Target, an efflux RND transporter periplasmic adaptor subunit from a Gammaproteobacteria bacterium (possibly a single domain): MAETIIVPQQALATREGRPGLFVVMEDGKSVAWREVEVGIRDGERVEVAGEGLRGQVVVLGQQLLGDGSPIVISNGSEARP

Starting antibody Fv, numbered sequentially along each chain: VH: QVQLVQSGAEVKKPGASVKVSCKASGYTFTNYPISWVRQAPGQGLEWMGVIDSGGIAAYAQKLQGRVTMTTDTSTSTAYMELRSLRSDDTAVYYCARLGNRNLGVWGQGTTVTVSS VL: DIQMTQSPSSLSASVGDRVTITCRASEDISDYLSWYQQKPGKAPKLLIYAADNLETGVPSRFSGSGSGTDFTLTISSLQPEDFATYYCQQSSNLITFGQGTKLEIK

Co-folded model of the target and the binder:
């Protein structure tokens, strides 16, 4: 069943002419490409619909990623000097 | 004007860790990821990884497990920590702002020397 | 990983020469290719992005071309300030730099 969620517009990417976004996989170690249908835009947010949209959505840096790209979740508070 | 200013030079022994900072100014820090690139003496550029302000990082496979990149949005600062240092980690370490697939703004570089 | 191979590794040329440097990707990277210039002791400087777009402030004697796997940086008339090392960089999947091309005065 497709889900409808609201994401920051910066999360949207295009691959081979199709809109989508990257979601962080359950293990927190990779991302998966998820094609979406783009719906209503409300300022900086956009409604999207698709399957497999659970999890943290990549907002910045996705132009460097592909389906299955390895990533690390890094806590900002732990990095503070 | 857009600027990245890095922390000063470091001298370390093998097995130690180093953490380099990169303070951004002149733009909205959270709008651009920070990439790290290093260059050993007389060698080419080696991409190390990238981090966005949401805490998502991707690292070069060679460095996976030894590197941690972080940001502090309250101070507009990115950090790169490299652990278990070896002599071949001796290099100049650069931070750079990632635009649309390119690195248009670079820090001045931080020399890290690893010697016994 | 996507490997980037530059040719030649080094090059001697004279002021006024036309210089061509090539960069080959191990797989199709579309036009996701940037060129950088680096002088000793300095950070790299972006010259060309998206294969053929000149960065603001870069002289028009620099040009880029190519798509897919084969890319070229051309300097139409070499100037004294162009002696440097040049790097290509793919950004199709993560980032990889070529090994560099050192351009020296003849």
């Amino acid at each position: 069943m497709a889900e409808t969620i609201i994401v920051p517009q910066q999360a949207l990417a295009t691959r081979e002419g199709r809109p989508g976004l990257f979601v962080v996989m359950e293990d927190g170690k990779s991302v998966a490409w998820r094609e979406v249908e783009v719906g209503i835009r409300d300022g900086e947010r956009v409604e999207v619909a698709g399957e497999g949209l659970r999890g943290q959505v990549v907002v910045l840096g996705q132009q460097l990623l592909g389906d299955g790209s390895p990533i690390v979740i890094s806590n900002g508070s732990e990095a503070r000097p | 004007q857009v600027q990245l200013v890095q922390s000063g030079a470091e001298v370390k022994k093998p097995g130690a860790s180093v953490k380099v900072s990169c303070k951004a100014s002149g733009y909205t820090f959270t709008n651009y990821p920070i990439s790290w690139v290093r260059q050993a003496p007389g060698q080419g550029l080696e991409w190390m990884g990238v981090i966005d302000s949401g805490g998502i990082a991707a690292y070069a496979q060679k460095l996976q497990g030894r590197v941690t990149m972080t940001t502090d949005t309250s101070t507009s600062t990115a950090y790169m920590e490299l652990r278990s240092l070896r002599s071949d980690d001796t290099a100049v370490y650069y931070c750079a702002r990632l635009g649309n697939r390119n690195l248009g703004v670079w820090g001045q570089g931080t020399t890290v020397t690893v010697s016994s | 990983d996507i490997q980037m191979t530059q040719s030649p590794s080094s090059l001697s040329a004279s002021v006024g020469d036309r210089v061509t440097i090539t960069c080959r990707a191990s797989e199709d990277i579309s036009d996701y290719l940037s060129w950088y210039q680096q002088k000793p002791g300095k950070a790299p400087k972006l010259l060309i992005y998206a294969a053929d777009n000149l960065e603001t402030g870069v002289p028009s004697r620099f040009s880029g071309s190519g798509s897919g796997t084969d890319f070229t940086l051309t300097i139409s008339s070499l100037q004294p300030e162009d002696f440097a090392t040049y790097y290509c960089q793919q950004s199709s999947n993560l980032i990889t730099f070529g090994q560099g091309t050192k351009l020296e005065i003849k």

The site was mostly loop, running from target Gln56 to Asn75, with Gln63 and Leu64 in a helix. Heavy-chain CDR-H2 made backbone hydrogen bonds to target Val72 and Ser74, while CDR-H3 and light-chain CDR-L3 gathered around Gln63 and Leu64. All structures and outcomes were computed predictions of the interface, not measurements.

## Round 1: light-chain 91

Light-chain Ser91Gly ranked lower than the starting design. The serine had only grazed target Gln63 and Leu64, yet the variant could not be placed reliably. Contacts did not explain this; glycine may have loosened CDR-L3.

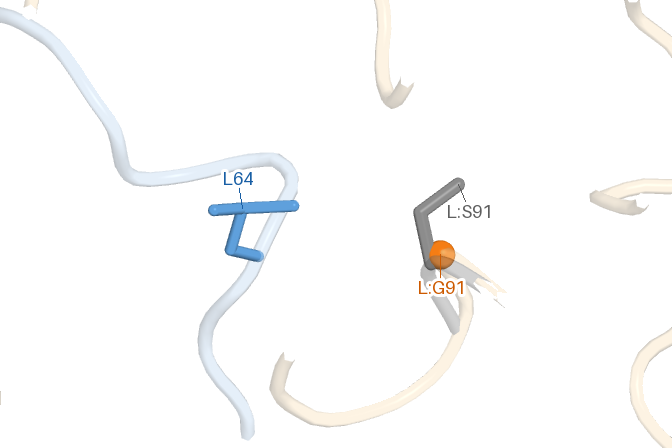
Light-chain Ser91Gly overlaid on the earlier pose near target Leu64, with the old side chain gray, the new one orange and the target blue. Dashes in these pictures mark polar contacts in a single prediction; the text follows the consensus of the predictions, so the two can differ.

## Round 2: heavy-chain 56

Heavy-chain Ile56Asp also ranked lower. The isoleucine had rested against target Gln56, Val58 and Ile71, and with aspartate no dependable pose emerged. A charge was probably costly on this largely nonpolar patch.

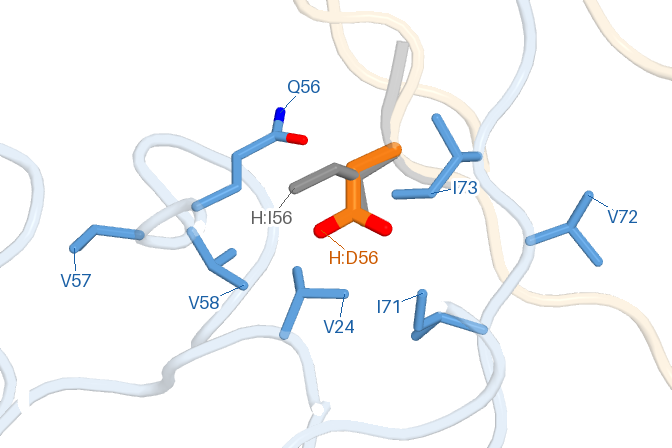
Heavy-chain Ile56Asp overlaid on the earlier pose near target Gln56, Val58 and Ile71.

## Round 3: heavy-chain 56 and 59

Heavy-chain Ile56Asp + Tyr59His ranked below the starting design, which remained the incumbent. Tyr59 had lain against target Val72, but the variant's placement was uncertain. Since Ile56Asp alone had the same effect, the histidine could not be judged.

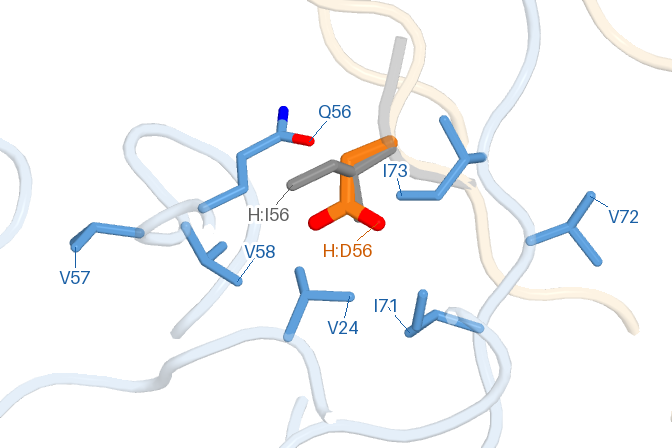
Heavy-chain Ile56Asp overlaid on the earlier pose beside target Val58, Ile71 and Val72.

## Round 4: heavy-chain 52

Heavy-chain Asp52Leu ranked far higher and became the incumbent. The aspartate had sat against target Leu60, whereas the leucine reached Gly61 and Leu65. Replacing a charge with a hydrocarbon side chain likely suited these nonpolar surroundings, outweighing a lost hydrogen bond from the heavy-chain Met69 backbone to target Ser74.

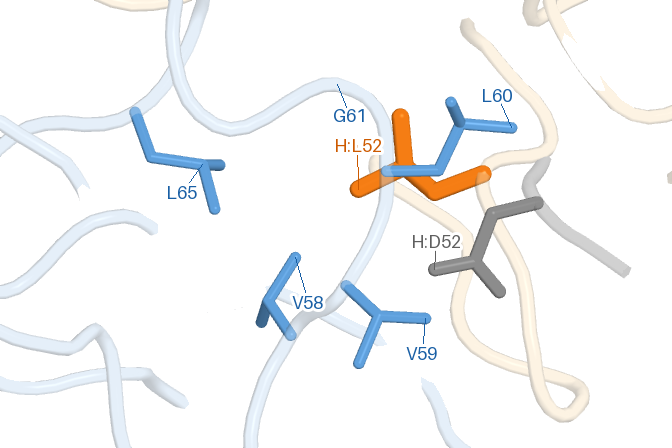
Heavy-chain Asp52Leu with target Leu60, Gly61 and Leu65.

## Round 5: heavy-chain 55 and 100

Heavy-chain Gly55Tyr + Asn100Gln lowered the ranking. Tyr55 kept the backbone pairing with target Ser74 but lost glycine's additional hydrogen bond there, and Gln100 gave up the asparagine's backbone bond to target Gln63. Heavy-chain Gly54 also lost target Gln56, and heavy-chain Ile56 lost Gln56 and Val58. Either swap could have been responsible.

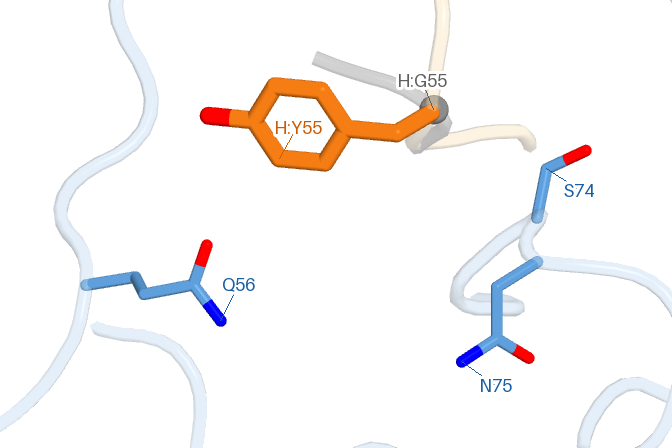
Heavy-chain Gly55Tyr with target Gln56, Ser74 and Asn75.

## Round 6: heavy-chain 98 and light-chain 95

Heavy-chain Leu98Asn + light-chain Ile95Asn ranked below the incumbent. Both original residues had pressed on target Leu64; Asn98 still did, but Asn95 only brushed it. Heavy-chain Pro33 picked up Leu64, while CDR-H2 lost contacts with target Gln56 and Val58. Polar amides plausibly made a poorer cover for leucine, although the swaps were not separated.

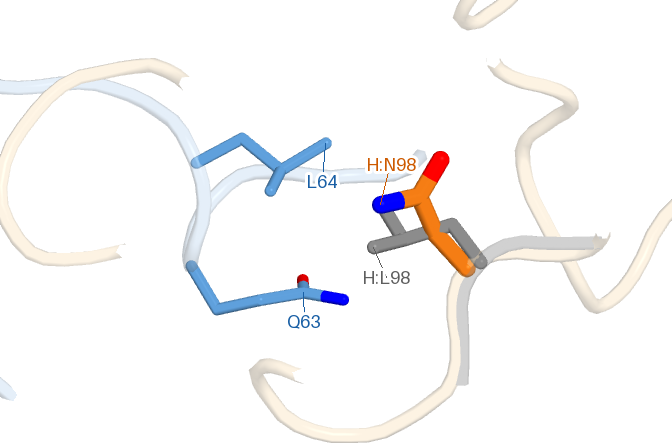
Heavy-chain Leu98Asn with target Gln63 and Leu64.

## Round 7: heavy-chain 54

With heavy-chain Gly54Ser, the design ranked lower. The glycine backbone had hydrogen-bonded to target Gln56, which serine scarcely reached. Heavy-chain Leu52 replaced Pro33 against target Leu60, and the Met69 bond to target Ser74 returned. The turn may have needed a backbone shape that glycine adopts more easily.

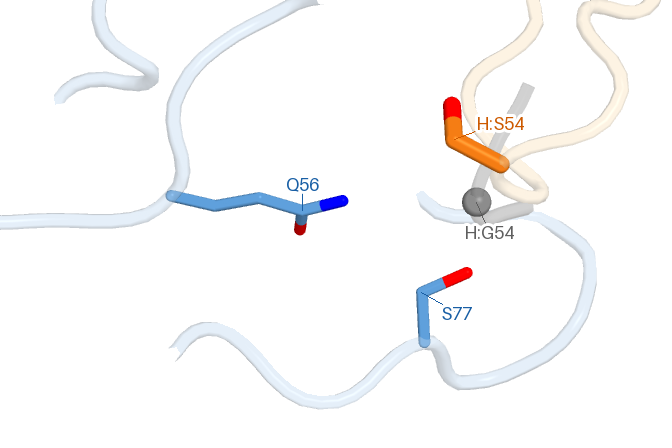
Heavy-chain Gly54Ser with target Gln56 and Ser77.

## Round 8: light-chain 93

Light-chain Asn93Trp ranked about level with the incumbent and was not kept. Asparagine had made glancing contact with target Leu64 and Ser69, while tryptophan spread across Gly66 through Pro70, and heavy-chain Met69 regained its bond to target Ser74. Covering this mostly small-residue, polar stretch apparently added little.

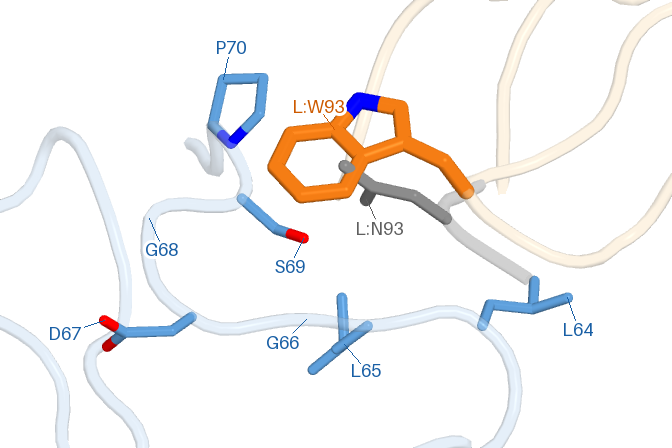
Light-chain Asn93Trp with the target segment from Leu64 to Pro70.

## Round 9: heavy-chain 98 and light-chain 93

Heavy-chain Leu98Tyr + light-chain Asn93Pro ranked higher, and both swaps were carried forward. Tyrosine kept target Leu64 and added Gln63, and proline settled against Leu65, though the heavy-chain Gly99 backbone lost its bond to Gln63. Proline may also have stiffened CDR-L3, but this round could not apportion the gain.

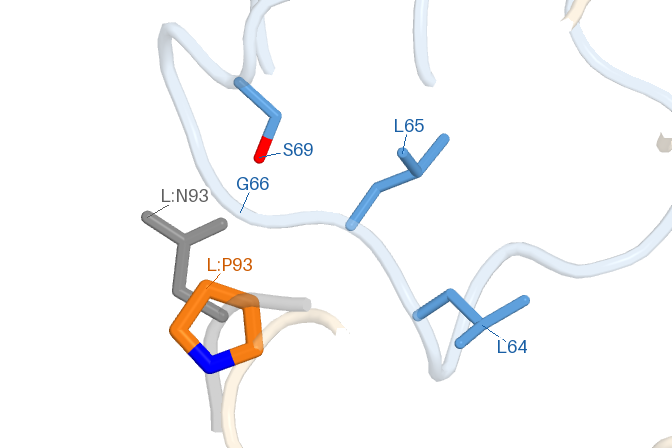
Light-chain Asn93Pro with target Leu64, Leu65, Gly66 and Ser69.

## Round 10: heavy-chain 98

Heavy-chain Tyr98Ser left the ranking essentially unchanged, so tyrosine stayed. Serine lost target Gln63 and only skimmed Leu64, while light-chain Pro93 gained target Gly66. The aromatic ring thus seemed dispensable, pointing indirectly to proline as the source of the previous gain.

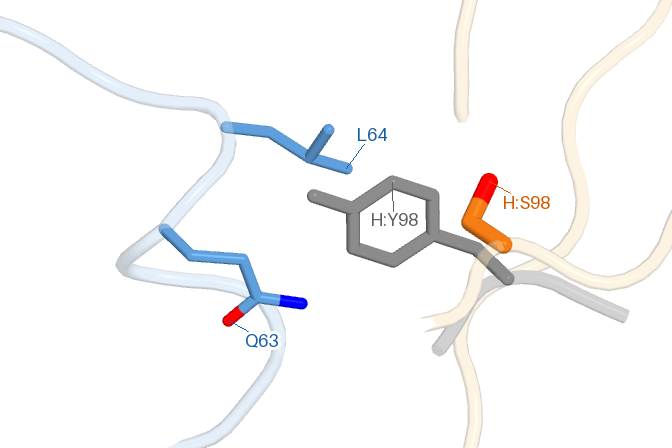
Heavy-chain Tyr98Ser with target Gln63 and Leu64.

## Round 11: heavy-chain 98 and light-chain 93

Heavy-chain Tyr98Phe + light-chain Pro93Tyr ranked lower. Phenylalanine preserved the contacts with target Gln63 and Leu64, and heavy-chain Arg101 gained a backbone bond to Gln63. Tyr93, however, left target Leu65 and only grazed Leu64, Ser69 and Pro70. Losing proline was the likelier cause, though it was not isolated here.

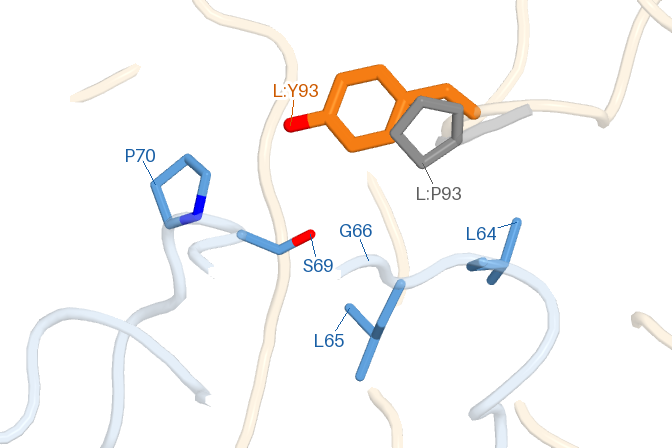
Light-chain Pro93Tyr with target Leu64, Leu65, Ser69 and Pro70.

## Round 12: heavy-chain 31

Heavy-chain Asn31Leu made no real difference to the ranking and was dropped. Both residues lay at the fringe of target Leu60, presumably too far out for added hydrophobicity to matter.

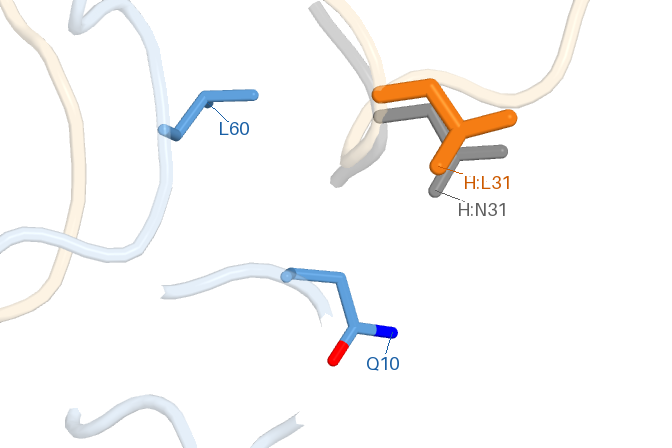
Heavy-chain Asn31Leu with target Gln10 and Leu60.

## Round 13: heavy-chain 58

Heavy-chain Ala58Leu ranked higher, giving a new incumbent. Alanine had hardly reached target Pro70 and Ile71, whereas leucine met Leu64, Leu65 and Ile71, probably filling a hydrophobic gap. Contacts also formed between heavy-chain Leu52 and target Gly61, heavy-chain Thr70 and target Asn75, and light-chain Pro93 and target Leu64. The gain came despite light-chain Leu94 losing its backbone bond to Leu64 and Ile95 its packing there.

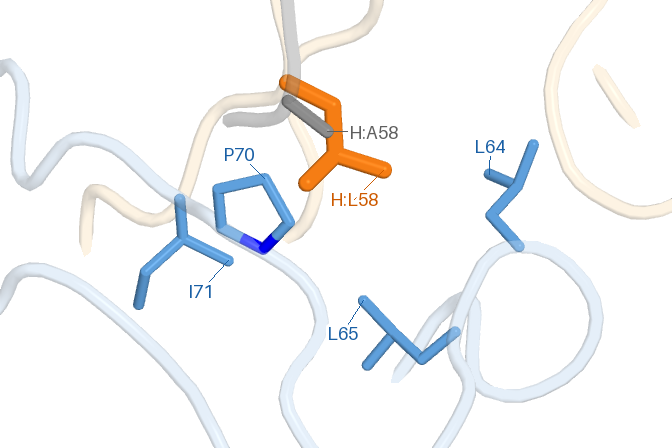
Heavy-chain Ala58Leu with target Leu64, Leu65, Pro70 and Ile71.

## Round 14: light-chain 93

Light-chain Pro93Leu ranked below the incumbent. Proline had leaned on target Leu64, but leucine held no lasting contact. Together with the tryptophan and tyrosine results, this suggested that proline's compact, constrained shape mattered more than nonpolar bulk.

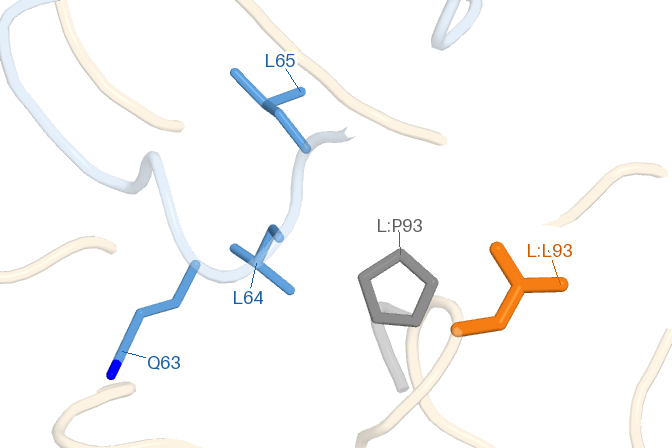
Light-chain Pro93Leu with target Gln63, Leu64 and Leu65.

## Round 15: heavy-chain 56

The ranking fell with heavy-chain Ile56Val. Valine retained target Ile71 but not Gln56, and heavy-chain Thr70 lost target Asn75. Given the earlier aspartate result, this position appeared to need both nonpolar character and isoleucine's reach.

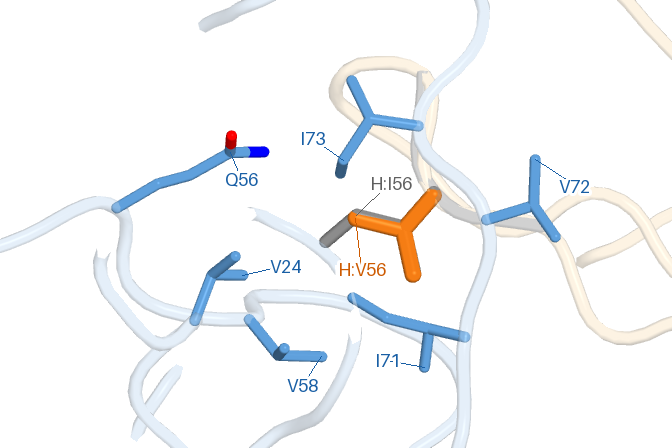
Heavy-chain Ile56Val with target Gln56, Val58 and Ile71.

## Round 16: heavy-chain 52

Heavy-chain Leu52Gly ranked far lower. The leucine had fitted against target Gly61, and without it the complex had no reliable predicted arrangement. Because glycine is also uncharged, leucine's advantage probably involved filling space as well as removing aspartate's charge.

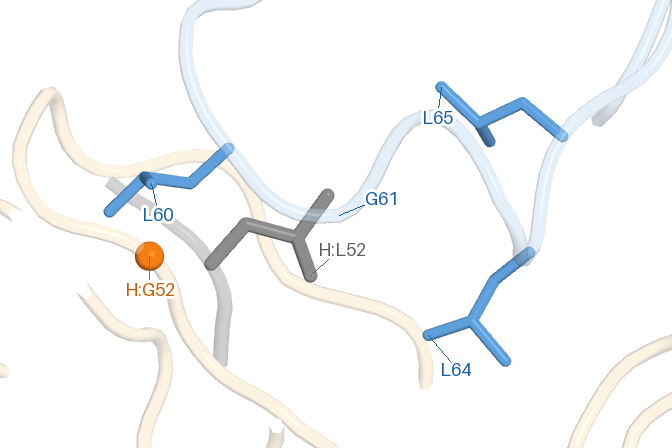
Heavy-chain Leu52Gly with target Leu60, Gly61, Leu64 and Leu65.

## Round 17: heavy-chain 53

Heavy-chain Ser53Thr ranked lower than the incumbent. Both residues lay against target Leu60, so the contacts offered no explanation.

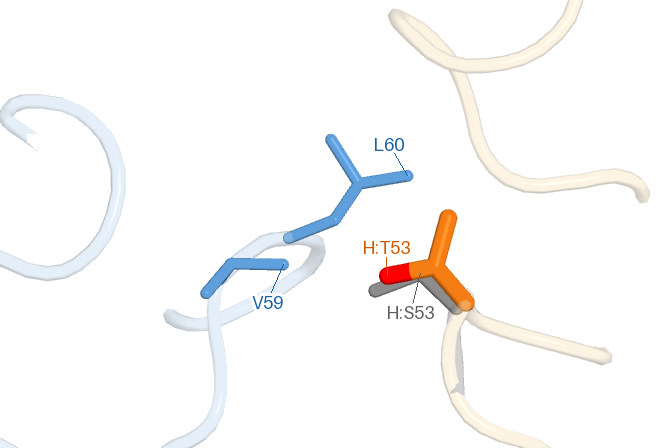
Heavy-chain Ser53Thr with target Val59 and Leu60.

## The resulting design

The best design came from round 13 and carried heavy-chain Asp52Leu + Ala58Leu + Leu98Tyr with light-chain Asn93Pro. It ranked far higher than the start, with a confidently predicted interface.

Its sequence: VH: QVQLVQSGAEVKKPGASVKVSCKASGYTFTNYPISWVRQAPGQGLEWMGVILSGGIALYAQKLQGRVTMTTDTSTSTAYMELRSLRSDDTAVYYCARYGNRNLGVWGQGTTVTVSS VL: DIQMTQSPSSLSASVGDRVTITCRASEDISDYLSWYQQKPGKAPKLLIYAADNLETGVPSRFSGSGSGTDFTLTISSLQPEDFATYYCQQSSPLITFGQGTKLEIK

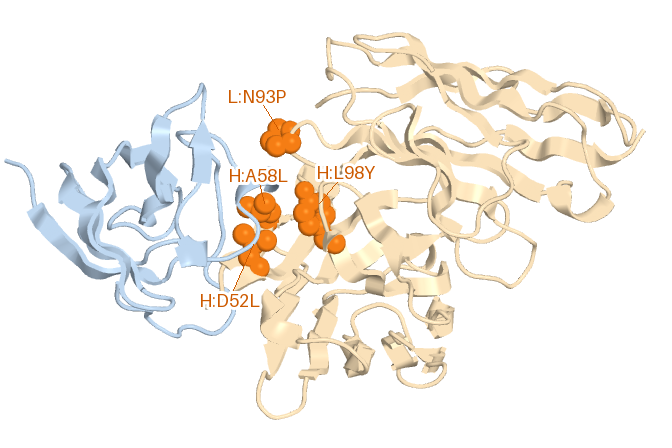
The whole final complex, with the target pale blue, the binder pale orange and side chains that differ from the start as orange spheres.

## What the predictions favored

The predictions favored an interface led by heavy-chain CDR-H2, with sizeable aliphatic side chains on the target's nonpolar surface: Leu52 against target Gly61, Leu58 among Leu64, Leu65 and Ile71, and Ile56 between Gln56 and Ile71. The backbones of heavy-chain Gly54, Gly55 and Ala57 hydrogen-bonded to target Gln56, Ser74 and Val72, respectively, and glycine was preferred to serine at 54. Around target Leu64, proline was the favored residue at light-chain 93, while heavy-chain 98 accepted either tyrosine or serine.

The changes to avoid were aspartate or a shortened side chain at heavy-chain 52 or 56, threonine at heavy-chain 53, glycine at light-chain 91, and the paired asparagines beside target Leu64. Extra hydrophobic bulk at the margins, as with leucine at heavy-chain 31 or tryptophan at light-chain 93, brought no predicted benefit.